Student: What surface of the target does this antibody Fv cover?

Tutor: It covers a patch made mostly of loops, with adjoining strand residues, on a phosphotyrosine protein phosphatase I domain-containing protein from Acidobacteriota. The structures are computed rather than measured, so read every effect on binding as a prediction.

Student: Here are the sequences, numbered sequentially along each chain.

Target: MTARILFVCTGNSVRSQMAEGLARALAAPGVEVASAGTHPAGVNPLALEAMRDRGIDISAQRSKRVEDLPGEFDYVITLCDDAAQNCPTLPARRARLHWSVVDPGSAAGDEHTRRQFFHQIRDDIERRLREWLGREGLLGNAR

Starting design: VH: QVQLVQSGAEVKKPGASVKVSCKAFGYTFTNHKIHWVRQAPGQGLEWVGWINPRYGKTNYAQKFQGRVTMTRDTSISTAYMELSRLRSDDTAVYYCARESFSGELFDIWGQGTMVTVSS VL: DIQMTQSPSSVSASVGDRVTIACRASESIYYYVNWYQQRPGKAPQLLIYAADKLASGVPSRFSGSGSGTDFTLTINSLQPEDFATYYCQQSKSVLLTFGGGTKLEIK

This is the structural model for those sequences.
């Protein structure tokens, strides 16, 4: 019916921002989605671009500190190992999950190579989201 | 209907304190931060701070550190801002505003509370 | 902290005119600019968020643009009800700041 989902990574710059945007696009009506970081560092422009290339506009999302979020969450999903260890106090009423996702923000290479890597990580997160939302009965009618 | 309703106008003397209330209607109070923004007569908007109503955590603009206290009572869905050691330049309209769930945009504003500080 | 500089401080224009208001941040804030409209005697109201997105119920004659440090609010075909003061606000930092405002006066 309803669910409140939080995605957490260290910087809240790439992985959790893309996860928030994807989950919001994919989830059924009544599902609320947010993201945060343990050490927020601003949204990475390549994340904005990769998501726009997927047809999802995340330019209204911002990097936020986990401790500053109001409300309770049903699910808390950590996307990097540091966030899993450094966010033990945030309650999750239904489940706490961990998805180890590679940080594309630290990748080397030219801009074309880095953009491709952002697309790959975006697609990995989308695949995980579709499977998980489907299992939880939270997947909407999105493509 | 979603709205924020503030307490009425106040007249205070220098050195006193004022406590402005902001009552929330039509939504889950603890799911949204409440910000306070003031506006001196003929002047622009000045951010004072925010409160996380679920946990009570606050964050204040440096200018107000030590003089402002933001609190809430979740049982009546009400946020409060108290400003102490008032000066004439604290004369302003004080607004509360709700932050949207997923971003820092103020989608609902209270009507404002005029606080006048005069001797 | 992040300072927001608005220009001009005031502008006079006629109904039907195109008006542009500028806002500059002291450091890059990506797209994290909101614009508010405040009519005389009223609370501010959200107009634009995330630099270029219209809030619900806002007429299409309003638009926003920019990224990084330089942002603009544009009003196409100015209407009498657009007499108001306009504020930009950055939301990249948890310590929010507003621009100084631009008062729009109808000739």
């Amino acid at each position: 019916m309803t669910a409140r989902i939080l995605f957490v990574c260290t910087g809240n710059s790439v992985r959790s921002q893309m996860a928030e945007g994807l989950a919001r696009a994919l989830a059924a009506p009544g599902v609320e989605v947010a993201s945060a970081g343990t050490h927020p560092a601003g949204v990475n422009p390549l994340a904005l671009e990769a998501m726009r290339d997927r047809g999802i506009d995340i330019s209204a999302q911002r990097s936020k500190r986990v401790e500053d979020l109001p409300g309770e969450f049903d699910y808390v999903i950590t996307l990097c190992d540091d966030a899993a260890q450094n966010c033990p106090t945030l309650p999750a009423r239904r489940a706490r999950l961990h998805w180890s996702v590679v940080d594309p923000g630290s990748a080397a290479g030219d801009e074309h190579t880095r953009r491709q890597f952002f697309h790959q990580i975006r697609d990995d997160i989308e695949r995980r989201l579709r499977e998980w939302l489907g299992r939880e009965g939270l997947l909407g009618n999105a493509r | 209907q979603v709205q924020l309703v503030q307490s009425g106008a106040e007249v205070k003397k220098p050195g006193a304190s004022v406590k402005v209330s902001c009552k929330a209607f039509g939504y889950t109070f603890t799911n949204h931060k409440i910000h306070w923004v003031r506006q001196a007569p003929g002047q622009g908007l000045e951010w004072v701070g925010w409160i996380n109503p679920r946990y009570g955590k606050t964050n204040y603009a440096q200018k107000f550190q030590g003089r402002v206290t933001m609190t809430r009572d979740t049982s009546i869905s009400t946020a409060y801002m108290e400003l102490s050691r008032l000066r004439s330049d604290d004369t302003a309209v004080y607004y509360c505003a709700r932050e949207s769930f997923s971003g820092e945009l103020f989608d609902i504003w209270g009507q404002g509370t005029m606080v006048t500080v005069s001797s | 902290d992040i300072q927001m500089t608005q220009s001009p401080s005031s502008v006079s224009a006629s109904v039907g005119d195109r008006v542009t208001i500028a806002c500059r941040a002291s450091e890059s804030i990506y797209y994290y600019v909101n614009w508010y409209q405040q009519r005389p005697g009223k609370a501010p109201q959200l107009l634009i968020y995330a630099a270029d997105k219209l809030a619900s119920g806002v007429p299409s004659r309003f638009s926003g643009s920019g990224s990084g440090t330089d942002f603009t609010l544009t009003i196409n075909s100015l209407q009498p009800e657009d007499f108001a003061t306009y504020y930009c606000q950055q939301s990249k930092s948890v310590l929010l700041t507003f621009g100084g405002g631009t008062k729009l006066e109808i000739k």

Does the Fv bind better with VH N31->E?

Tutor: No, it is predicted to bind worse. VH N31, in CDR-H1, lies against target R4 and hydrogen-bonds to it. Glutamate might seem a natural partner for arginine, but the variant has no reliable pose. The neutral amide may simply fit better than a longer, charged side chain.

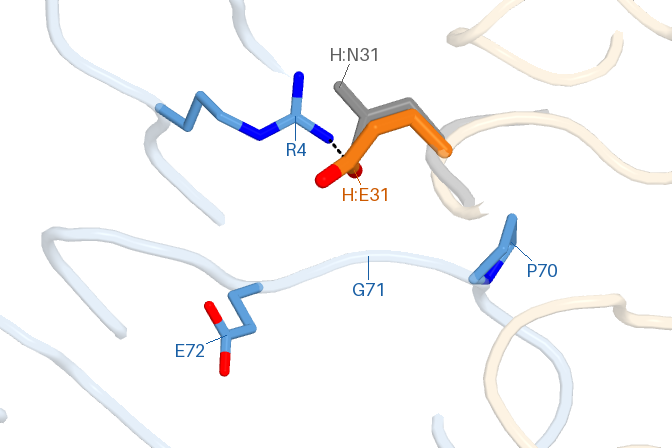
VH N31->E near target R4 and E72, with the old side chain gray, the new one orange and target residues blue. In every panel, a dashed line is a polar contact in that particular model; the text goes by what most predictions agree on, which may be fewer bonds.

Student: What happens to affinity with VL Y32->R?

Tutor: Predicted affinity falls. This CDR-L1 tyrosine hydrogen-bonds to the backbone of target Q61 and rests against target R62. The variant's placement is uncertain, but replacing the ring with a positive charge beside another arginine is plausibly unfavorable.

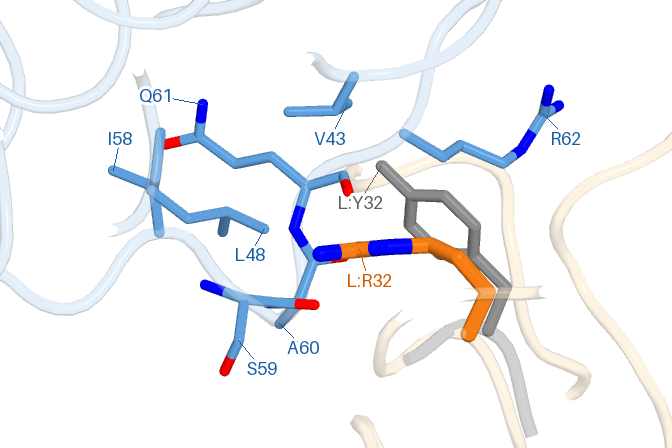
VL Y32->R, laid onto the earlier design's pose, near target Q61 and R62.

Student: Is VL S91->E expected to keep, gain or lose binding?

Tutor: It is expected to keep it. The CDR-L3 serine only grazes target R62, whereas glutamate forms a salt bridge with it. Elsewhere, gains include a salt bridge from VH E104 to target K64, but hydrogen bonds to the target backbone at Q61, L69 and G71 disappear. These changes may cancel, and the start remains the best design so far.

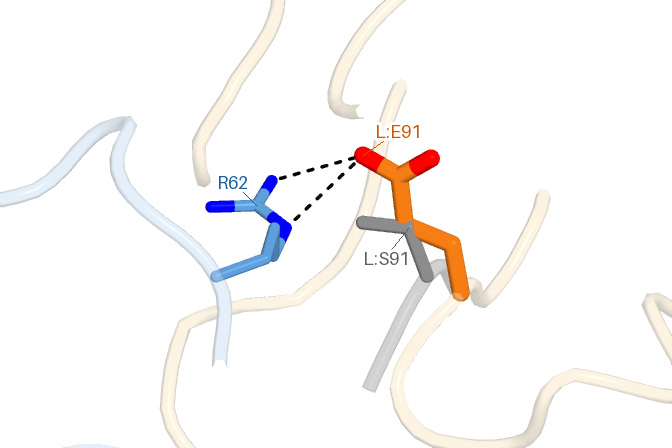
VL S91->E beside target R62.

Student: How do VL Y49->W and VL K53->H together change affinity?

Tutor: They are predicted to lower it. Framework residue VL Y49 sits against target A60, while VL K53 in CDR-L2 makes a salt bridge with target D57 and a hydrogen bond to target S59. Shorter, mostly neutral histidine may not sustain that bridge, and tryptophan may crowd the site. No dependable pose emerges, and neither substitution can be blamed alone.

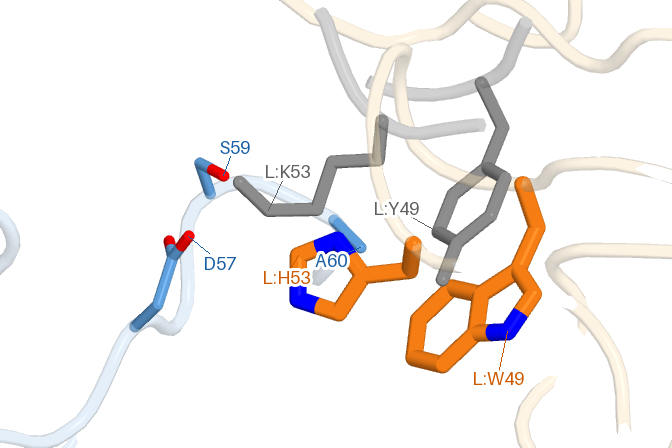
VL Y49->W and VL K53->H near target D57, S59 and A60.

Student: Is binding better with VH H32->F?

Tutor: No, the prediction is worse. This CDR-H1 histidine only brushes target P70, and the variant cannot be placed with confidence. The contacts do not explain the loss.

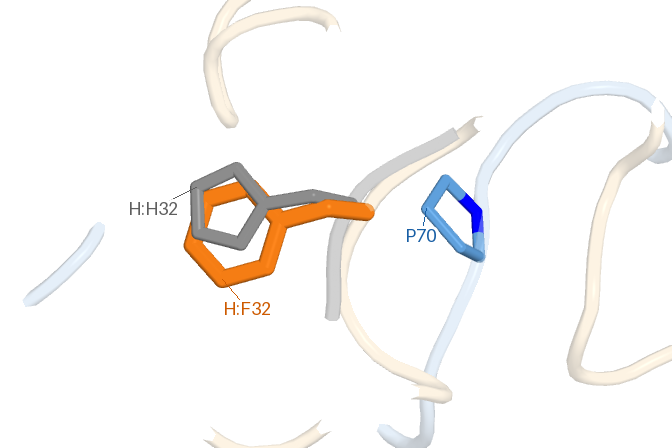
VH H32->F beside target P70.

Student: What happens to affinity when VH E104->Y and VL K53->H are introduced?

Tutor: Computed affinity falls. VH E104 in CDR-H3 forms a salt bridge with target R62, as VL K53 does with target D57. Removing both charges is a likely cause, though the new pose is unresolved and the effects cannot be separated. The start is still the best design so far.

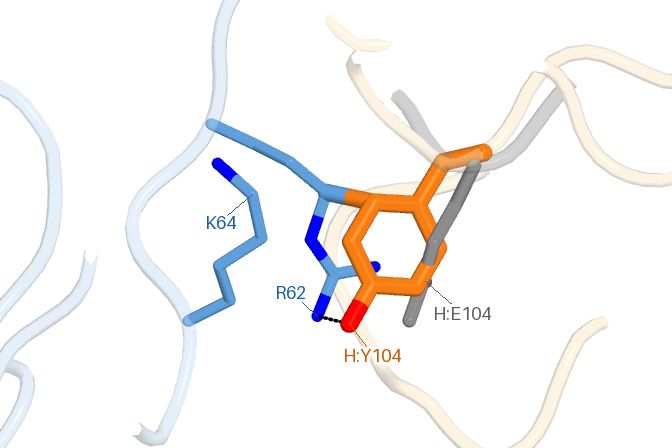
VH E104->Y near target R62 and K64.

Student: Should I expect VL V94->T to keep, gain or lose binding?

Tutor: Expect a gain. At this CDR-L3 position, both valine and threonine make only marginal contact with target R62. A hydroxyl may suit the polar surroundings, but the contacts offer no clear explanation. The substitution carries forward.

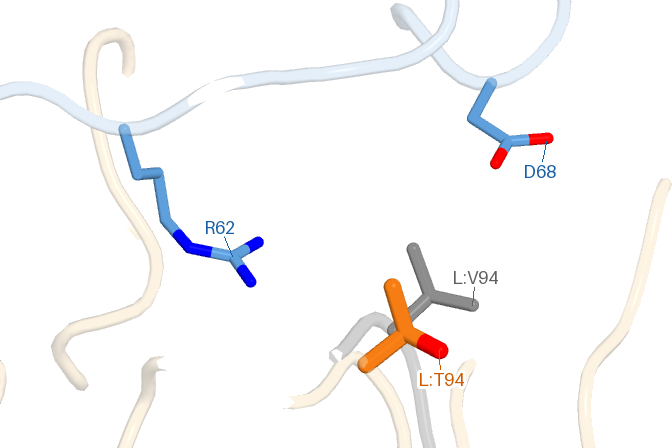
VL V94->T near target R62 and D68.

Student: How does adding VH Y55->R and VL Y31->N change affinity?

Tutor: The pair raises predicted affinity, and both are kept. In CDR-H2, VH Y55 skims target L69, G71, L90 and P91, while arginine lightly touches target E67 and T89. In CDR-L1, VL Y31 lies against target L48 and S59, while asparagine hydrogen-bonds to the backbone of S59. That bond could help, as could a positive charge near target E67, but this step isolates neither.

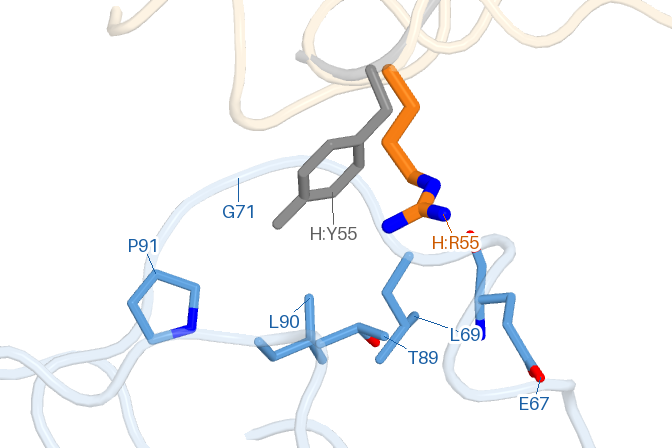
VH Y55->R near target E67, L69, T89 and P91.

Student: Does that design bind better with VH R54->Y?

Tutor: Yes, it is predicted to, making this the best design so far. The CDR-H2 arginine lies along target G71 and E72 and hydrogen-bonds to the G71 backbone. Tyrosine covers target P70 as well and hydrogen-bonds to E72 instead. Aromatic rings often sit well against proline, which may explain the gain. Elsewhere, VL S91 gains a hydrogen bond to target R62, and VH F101 loses its packing against target F73.

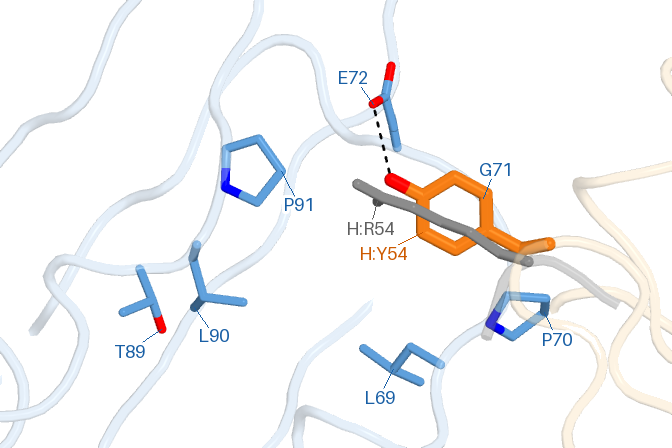
VH R54->Y near target P70, G71 and E72.

Student: What happens to affinity with VH Y54->K?

Tutor: Modeled affinity falls, so tyrosine stays. Lysine makes a salt bridge with target E72 but gives up the packing against P70, and VH N52 loses its hydrogen bond to the target D68 backbone. With both arginine and lysine ranking below tyrosine, covering this loop seems to matter more than matching its charge.

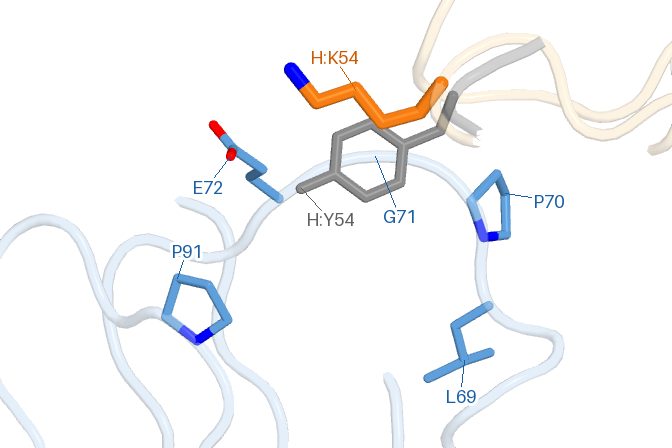
VH Y54->K near target P70, G71 and E72.

Student: Is VH N31->L likely to keep, gain or lose binding?

Tutor: It is predicted to lose a great deal, so asparagine stays. In the best design so far, VH N31 rests against target R4; the leucine variant has no trustworthy pose. Since glutamate also does worse, this position appears to favor a compact, neutral, polar side chain.

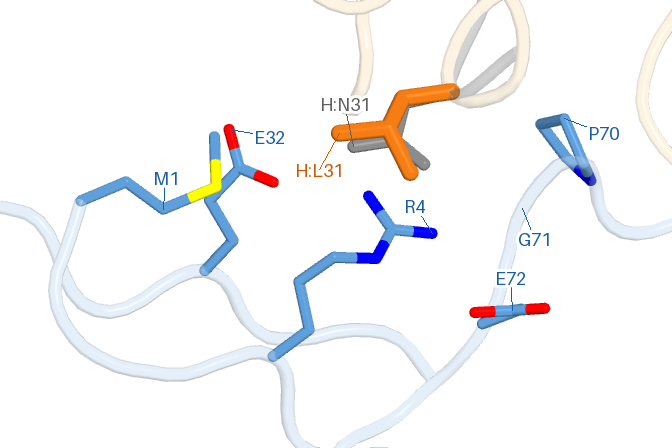
VH N31->L near target R4, E32 and E72.

Student: How does VH T30->I change affinity?

Tutor: It leaves predicted affinity about the same, so threonine is retained. This CDR-H1 position hydrogen-bonds to target G71, backbone to backbone, with either side chain. Isoleucine adds packing against G71, apparently to little effect.

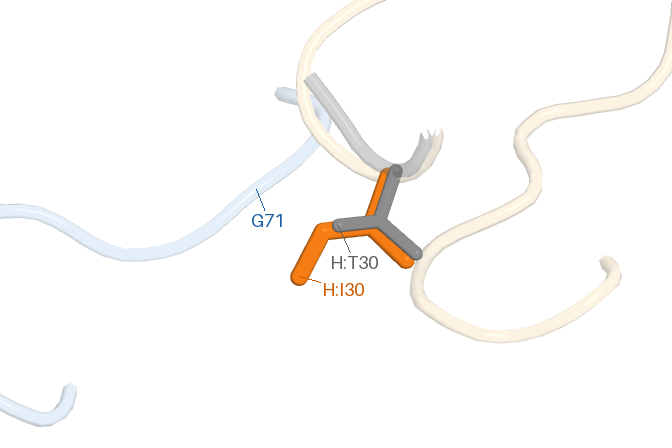
VH T30->I beside target G71.

Student: Does the Fv bind better with VH K33->F?

Tutor: No, predicted binding is far worse, and lysine stays. VH K33 in CDR-H1 has only glancing contact with target D68 and P70, and the variant's pose is uncertain. Such light contact hardly explains so large a loss, though a positive charge near D68 may matter, or the ring may not fit.

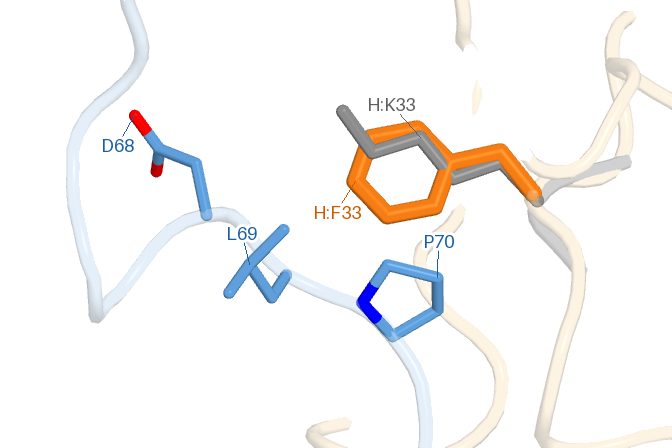
VH K33->F near target D68, L69 and P70.

Student: What happens to affinity when VH G103->Y is introduced?

Tutor: Predicted affinity rises, and the substitution is kept. The CDR-H3 glycine has no consistent target contact, whereas tyrosine settles against target R24, A60 and Q61, probably filling unused space. VH F101 also regains target F73, and VH E104 gains packing against target R62 and K64.

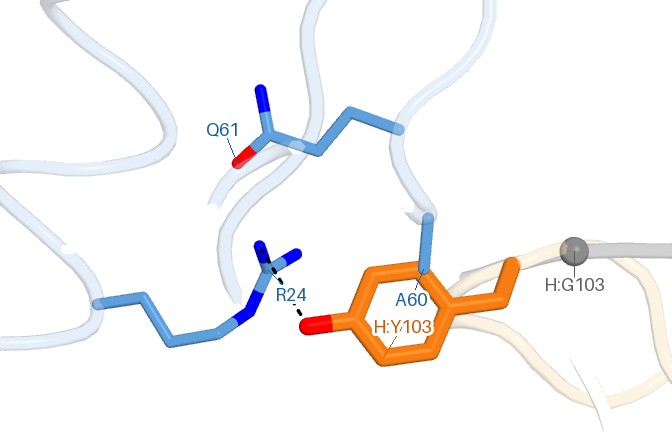
VH G103->Y near target R24, A60 and Q61.

Student: Which design ranks best overall?

Tutor: The one combining VH R54->Y, Y55->R and G103->Y with VL Y31->N and V94->T. It ranks far above the start, and its predicted interface is confident.

Final design: VH: QVQLVQSGAEVKKPGASVKVSCKAFGYTFTNHKIHWVRQAPGQGLEWVGWINPYRGKTNYAQKFQGRVTMTRDTSISTAYMELSRLRSDDTAVYYCARESFSYELFDIWGQGTMVTVSS VL: DIQMTQSPSSVSASVGDRVTIACRASESIYNYVNWYQQRPGKAPQLLIYAADKLASGVPSRFSGSGSGTDFTLTINSLQPEDFATYYCQQSKSTLLTFGGGTKLEIK

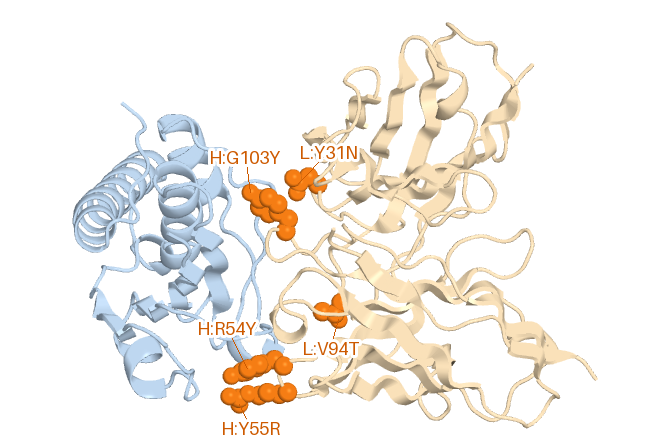
The whole final complex, with the target pale blue, the binder pale orange and side chains that differ from the start as orange spheres.

Student: What does this target want from a binder?

Tutor: The predictions favor aromatic rings spread across the patch. VH Y54 covers target P70, G71 and E72; VH F101 meets target R4, E32, V33, A34 and F73; and VH Y103 reaches target R24, A60 and Q61. VL Y32 and Y49 lie against target R62 and A60, respectively.

They also favor keeping complementary charges: VH E104 with target R62 and K64, VH K33 and K57 near target D68, and VL K53 with target D57, although not all are tested individually. Small polar side chains complete the interface, with VH N31 beside target R4, and VH N52 and VL N31 bonding to the target backbone.

They argue against glutamate or leucine at VH 31, phenylalanine at VH 32 or 33, a positive residue in place of VH Y54 or VL Y32, and the paired substitutions that remove salt-bridging side chains. An added salt bridge alone does not ensure better predicted binding, so weigh it against the contacts it displaces.